# Fitting a minibinder to a glutathione S-transferase surface

This site poses a problem of mixed chemistry. Its helices present leucine, isoleucine, methionine and aromatic side chains, with charged groups, mostly acidic, close by. A binder has to cover the oily surface while accommodating neighbors that are costly to take out of water.

The target is a glutathione S-transferase family protein from Rhizobiaceae: MYILYGGDFTRAPLVQWVLEEGKIKYELRKVDILNGEHRSAEFLAINPAGLVPVLITPEGDALYEVAALMLYLADRHRLTELAPTSTDPDRGHFLSAIFHVAGDIQSEMKRFHFPHRFSLRA

The starting design is a 69-residue minibinder: MSKRERLQMLHLRLYMKFWREEKKRNPGLSPEARGQRMKEFSKRMEKLIDNYENTSEEDMEEALERFSQ

Backbone model:
Amino acid sequence: MYILYGGDFTRAPLVQWVLEEGKIKYELRKVDILNGEHRSAEFLAINPAGLVPVLITPEGDALYEVAALMLYLADRHRLTELAPTSTDPDRGHFLSAIFHVAGDIQSEMKRFHFPHRFSLRA
Amino acid sequence: MSKRERLQMLHLRLYMKFWREEKKRNPGLSPEARGQRMKEFSKRMEKLIDNYENTSEEDMEEALERFSQ
């Protein structure tokens, strides 16, 4: 069974959407981002990168990056109606678009919440 | 989470739904032609997101439905 760590203030709803579309069993565990739970020792033991959302596979692997999680689930569970397979001629354009949109979301979050991290550094 | 960011997340979900609908509706369409239609859809979503202060989630979903006609 999958375990999804996330919450309403994270990108977890995108992963939940794929899980629900594929009728994949999972448990949602909420992480209190506003109070820094994702930086706690308990959470860092689960995901040393401190990233949310994180998906724990049935094998115990901690996976992250929303676009990767969506594609991983679609591939593993053969959800060919959600994403082209690796041999589908549509795959290349699809991957480019998905990662472009996902990258824009992440860049905006970093600029909004951590503006000094986008300045040039010595 | 900002409103613009929520619309960008919706864009990602709607992109996958639109691809599903395009594949069903036009199964024989070449990858180049389908890629172009998907790019046009994404640009439409980006325009709506650029105007996020006046854009609802329903506006984006309605655009998907109209674009799928």

The binder's first helix lies across the site, and its second reaches the edge. All structures and binding effects here come from computation, and none has been measured. Each round makes replacements in the best design so far and is compared with it.

Round 1. Binder Leu12 to Arg has a strongly negative predicted effect. The leucine, in the first helix, nestles among the target's Leu14, Met70, Ile98 and Val101. With arginine, the complex can no longer be modelled with confidence, so its contacts cannot be trusted. The likely trouble is a long, charged side chain forced into a nonpolar patch.

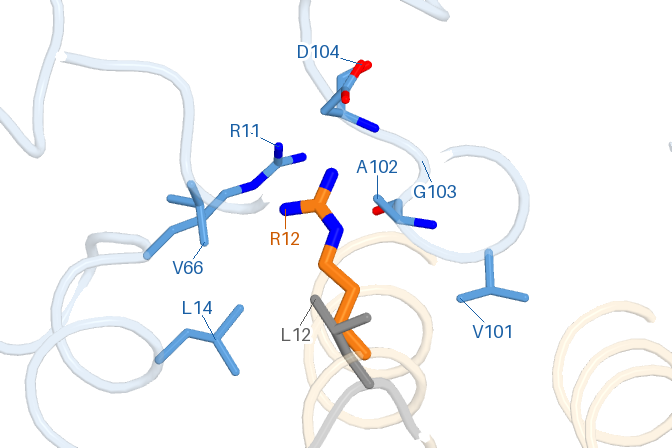
Leu12 to Arg near target Leu14, Val66 and Val101, with the old side chain in gray, the new one in orange and target residues in blue. Dashes in these pictures mark polar contacts in a single prediction; some don't hold up in repeat predictions, and the text doesn't count them.

Round 2. For binder Arg34 to Ile, the predicted effect is strongly negative. The arginine reaches from the second helix to form a salt bridge with target Asp90, which the short, uncharged isoleucine only grazes. Binder Lys23 also loses its bridge to target Asp88, suggesting that the whole acidic edge is held less well.

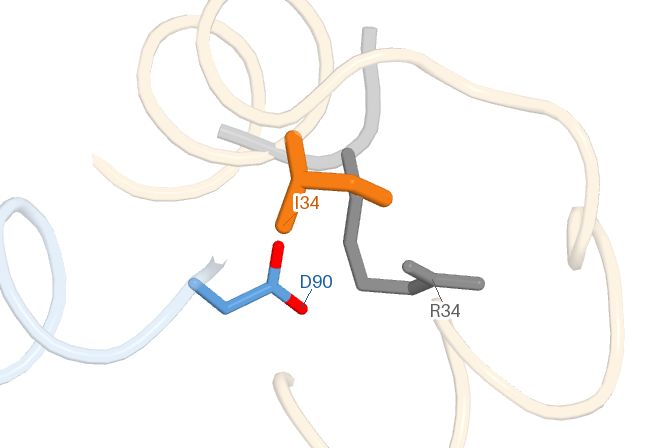
Arg34 to Ile beside target Asp90.

Round 3. Binder Arg34 to Tyr gives a negative predicted effect. The ring rests against target Asp90 and His93, but the salt bridge is gone. Binder Trp19 also trades its hydrogen bond with Asp90 for one with the backbone of target Thr80. Extra packing apparently cannot make up for the missing charge.

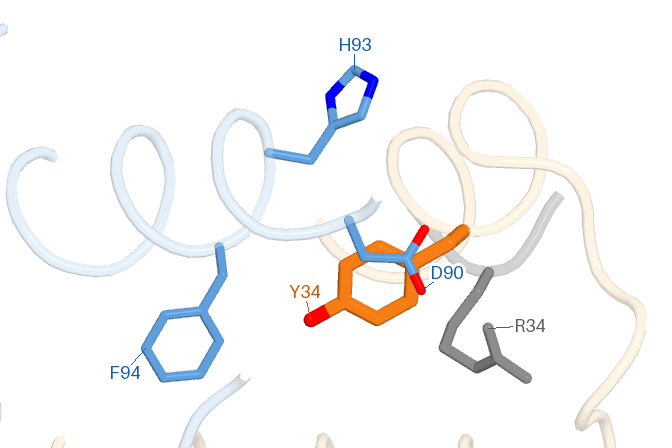
Arg34 to Tyr with target Asp90, His93 and Phe94.

Round 4. Two replacements in the first helix, Glu5 to Val and Met9 to Asn, together have a negative predicted effect. Glu5 lies against target Met109, whereas valine just brushes target Ile105. Met9 covers the target's Arg11, Pro13 and Leu14, and asparagine keeps only Leu14. Both new residues are less comfortable in a helix, which may contribute, but neither can be blamed separately.

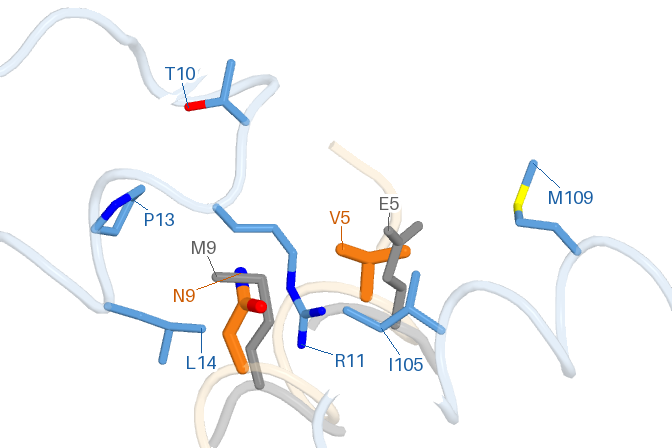
Glu5 to Val and Met9 to Asn near target Arg11, Pro13, Leu14, Ile105 and Met109.

Round 5. With binder Glu46 to Gln, the predicted effect is neutral. The glutamate, on the second helix, sits near the like charge of target Asp104. Glutamine removes that pairing, while binder Arg4 gains a salt bridge to Asp104 and binder Gln8 a hydrogen bond. These attractive-looking changes bring no overall gain, and the starting design stays in place.

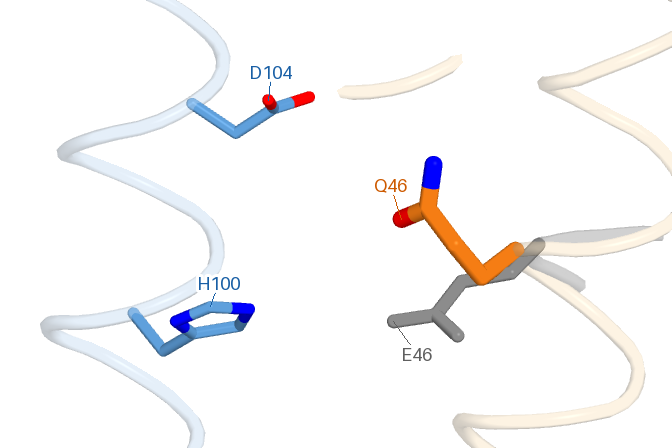
Glu46 to Gln near target His100 and Asp104.

Round 6. Binder Arg13 to Ile and Tyr15 to Phe are tried together, and the predicted effect is neutral. Isoleucine keeps the arginine's contact with target Trp17 and adds target Leu14. Phenylalanine covers the target's Phe94, Ala97 and Ile98, just as tyrosine does. Elsewhere, binder Met38 reaches target His93 and Phe94, but binder Arg20 loses its salt bridge to target Glu21. Gains and losses may cancel, and neither replacement is kept.

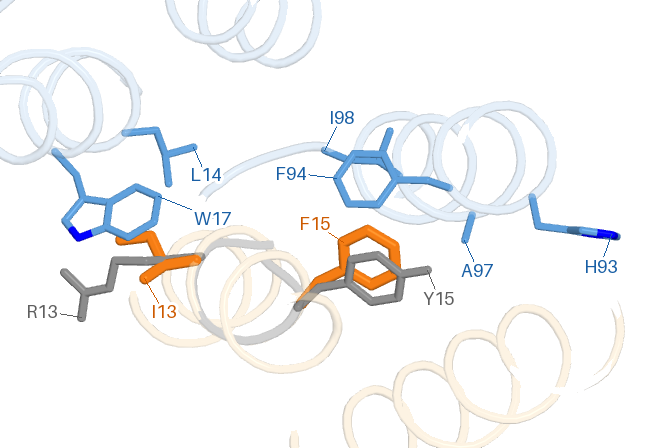
Arg13 to Ile and Tyr15 to Phe with target Leu14, Trp17, Phe94, Ala97 and Ile98.

Round 7. Binder Arg13 to Lys has a positive predicted effect. Both side chains lie against target Trp17, where a carbon chain tipped with positive charge suits the aromatic ring. The only contact change is that binder Glu5 leaves target Met109, so the contacts do not explain the gain. Lys13 is carried forward.

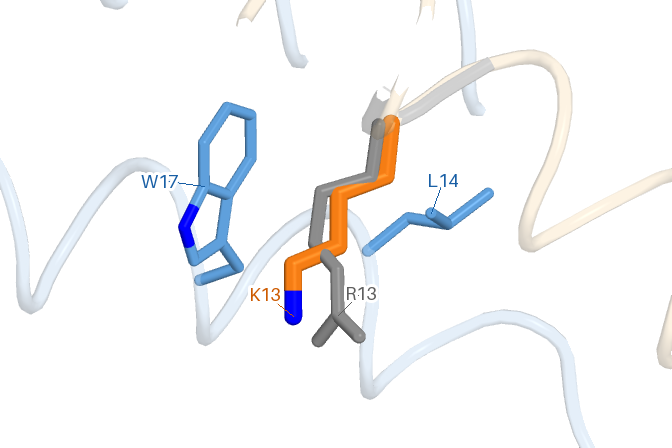
Arg13 to Lys beside target Leu14 and Trp17.

Round 8. For binder Tyr15 to Thr with Lys24 to Arg, the predicted effect is positive. Of the tyrosine's partners on the target, Phe94, Ala97 and Ile98, threonine retains only Ile98, while binder Met38 now meets Phe94. Lys24 skims target Glu81, and the arginine finds no lasting partner. A smaller residue at 15 may let the helices settle more closely, though the credit cannot be divided between the replacements. Both join Lys13 in the best design so far.

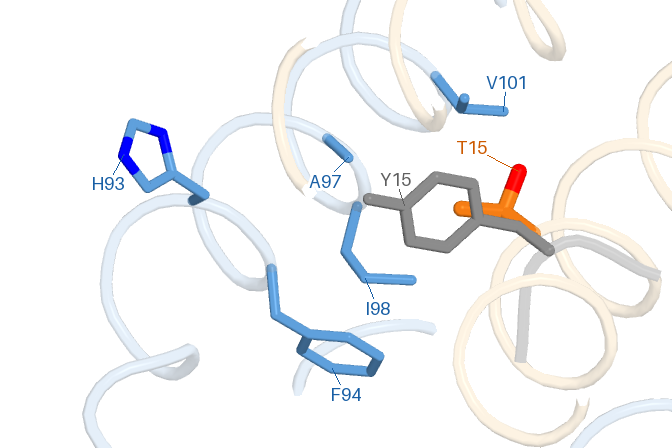
Tyr15 to Thr facing target Phe94, Ala97 and Ile98.

Round 9. Binder Arg34 to Asn and Glu46 to Asp yield a negative predicted effect. Asparagine still touches target Asp90 but offers a hydrogen bond in place of the salt bridge, and binder Trp19 again switches its hydrogen bond to target Thr80. Glu46 by now hydrogen-bonds to target His100, and aspartate keeps both that bond and the proximity to target Asp104. Given rounds 2 and 3, the lost arginine is the likelier cause, although this pair does not isolate it.

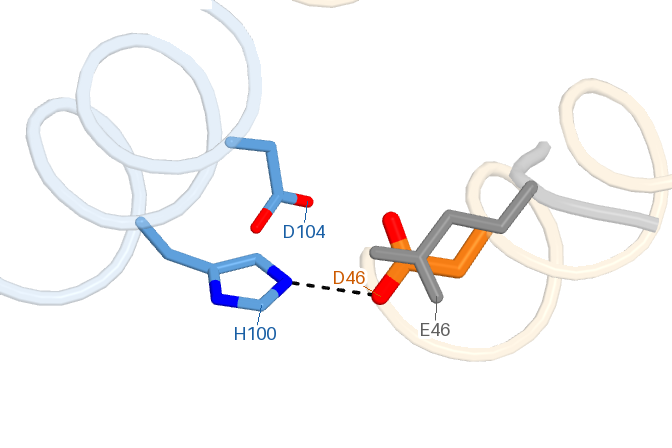
Glu46 to Asp near target His100 and Asp104.

Round 10. The replacement of binder Met9 with Ser is neutral in its predicted effect. Methionine's packing against target Arg11 and Leu14 gives way to a hydrogen bond with Arg11, and binder Met1 picks up contact with that arginine too. Position 9 apparently can do without a large nonpolar side chain, so lost bulk alone is a doubtful explanation for round 4. Met9 stays.

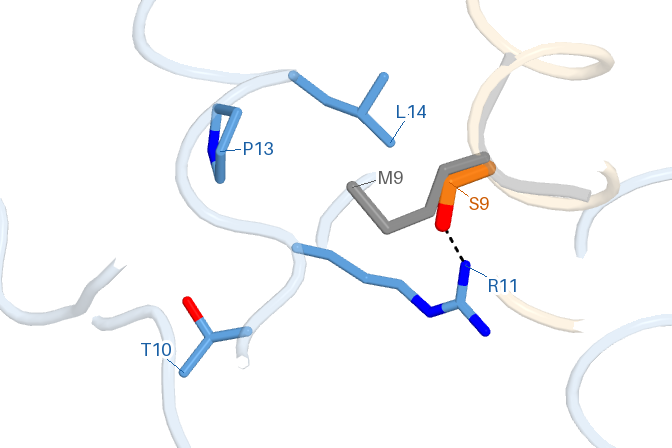
Met9 to Ser with target Arg11, Pro13 and Leu14.

Round 11. Binder Trp19 to Phe comes out with a neutral predicted effect. The tryptophan, late in the first helix, spreads over the target's Leu82, Ala83, Pro84, Asp90 and Phe94 and donates a hydrogen bond to Asp90. Phenylalanine keeps the last three packing partners but cannot make that bond. A smaller aromatic ring seems sufficient, though Trp19 is retained.

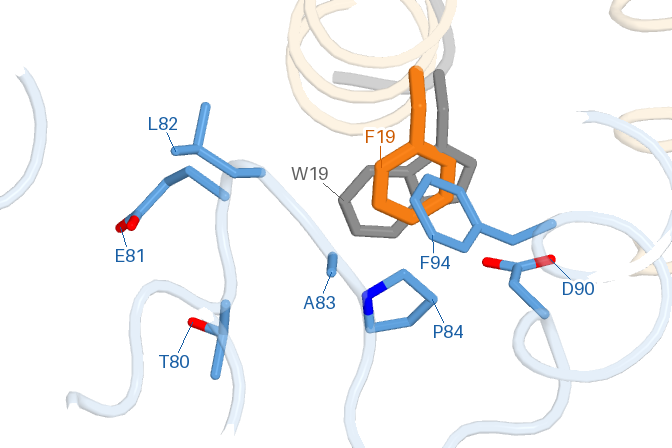
Trp19 to Phe among target Leu82, Ala83, Pro84, Asp90 and Phe94.

Round 12. For binder Met1 to Tyr, the predicted effect is strongly negative. Methionine, at the tip of the chain, touches Thr10 in a target loop. Tyrosine keeps that contact and adds target Phe9. Nothing in these contacts accounts for so large a setback.

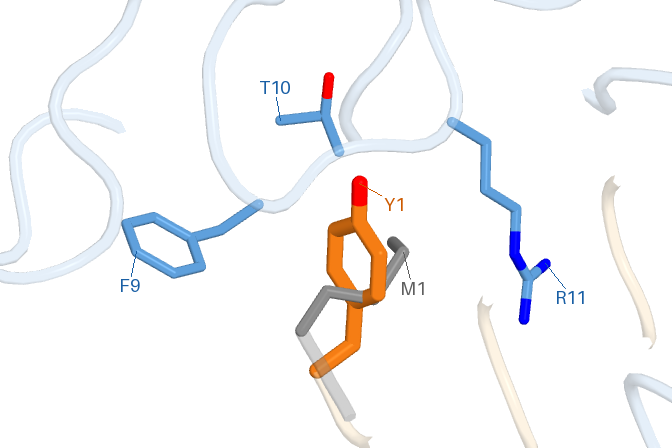
Met1 to Tyr near target Phe9, Thr10 and Arg11.

Round 13. Changing binder Trp19 to Gln has a negative predicted effect. Glutamine still reaches target Pro84 and Phe94 but loses Leu82, Ala83 and Asp90, and binder Met16 slips off Leu82 as well. Since phenylalanine is tolerated without the hydrogen bond, what glutamine lacks is probably a broad nonpolar face.

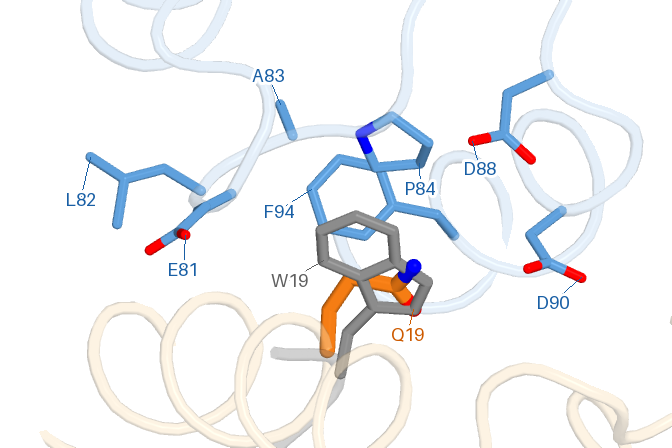
Trp19 to Gln among target Leu82, Pro84, Asp90 and Phe94.

Round 14. The predicted effect of binder His11 to Phe is negative. Either ring leans from the first helix onto target Val101, so the added hydrophobicity buys no new partner. Histidine's smaller size or polarity may suit this spot, but the contacts leave the reason open.

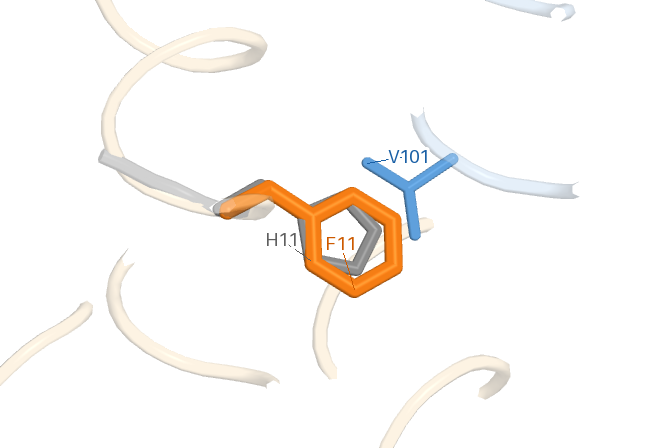
His11 to Phe beside target Val101.

Round 15. Binder Glu46 to Arg proves neutral in predicted effect. Reversing the charge could in principle attract target Asp104, but the arginine makes only glancing contact with it and gives up the hydrogen bond to target His100. Together with round 5, this suggests that the charge at 46 matters little. Glu46 remains.

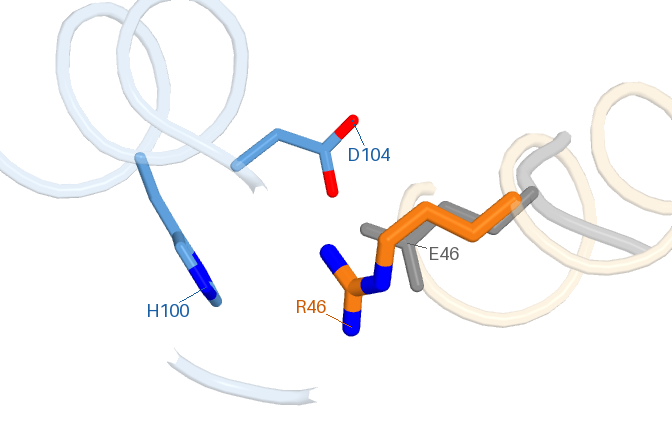
Glu46 to Arg near target His100 and Asp104.

Round 16. Binder Lys23 to Arg, combined with Glu46 to Arg, also has a neutral predicted effect. Arg23 preserves the lysine's salt bridges to target Asp88 and Asp90, and Arg46 again hardly engages target His100 or Asp104. Binder Glu5 gains a bridge to target Arg11. Because Arg46 alone is neutral, either positive residue seems to serve at 23. Neither replacement is kept.

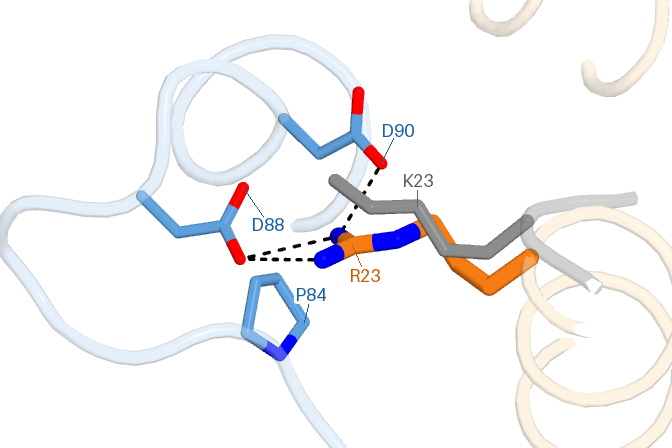
Lys23 to Arg with target Pro84, Asp88 and Asp90.

The best design overall is the one from round 8, carrying Arg13 to Lys, Tyr15 to Thr and Lys24 to Arg. It is predicted to bind far better than the start, with a confidently modelled interface.

Its sequence is: MSKRERLQMLHLKLTMKFWREEKRRNPGLSPEARGQRMKEFSKRMEKLIDNYENTSEEDMEEALERFSQ

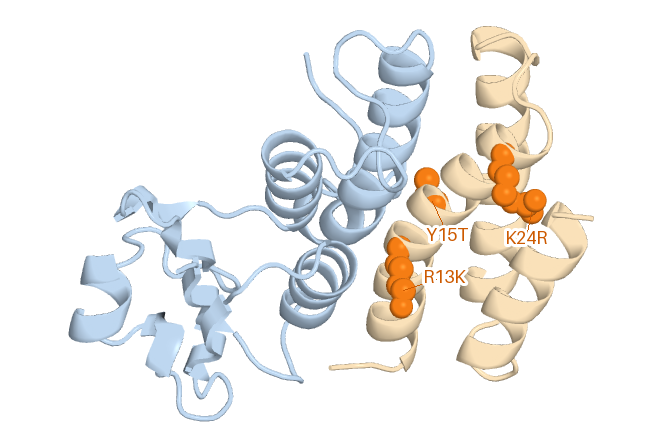
The whole final complex, with the target in pale blue, the binder in pale orange and side chains that differ from the start as orange spheres.

For this target, the predictions favor a nonpolar stripe along the binder's first helix. Leu12 covers the target's Met70, Ile98 and Val101, and position 19 needs an aromatic ring, Trp or Phe, against target Pro84 and Phe94. Between them, binder Met16 bridges target Trp17 and Phe94, though it is never varied. Lysine is preferred to arginine at 13, beside Trp17, and Thr15 is favored in combination with Arg24.

At the acidic edge, the predictions favor binder Arg34 paired with target Asp90, with Lys or Arg at 23 bridging Asp88 and Asp90. Binder Arg4 and Arg20 add untested salt bridges to target Glu108 and Glu21. Position 46 accepts Glu, Gln or Arg, and position 9 accepts Met or Ser.

The replacements to avoid, by these predictions, are arginine at 12, an uncharged residue at 34, glutamine at 19, tyrosine at 1, phenylalanine at 11, and Val5 paired with Asn9. An added contact is not enough to promise a gain on this surface.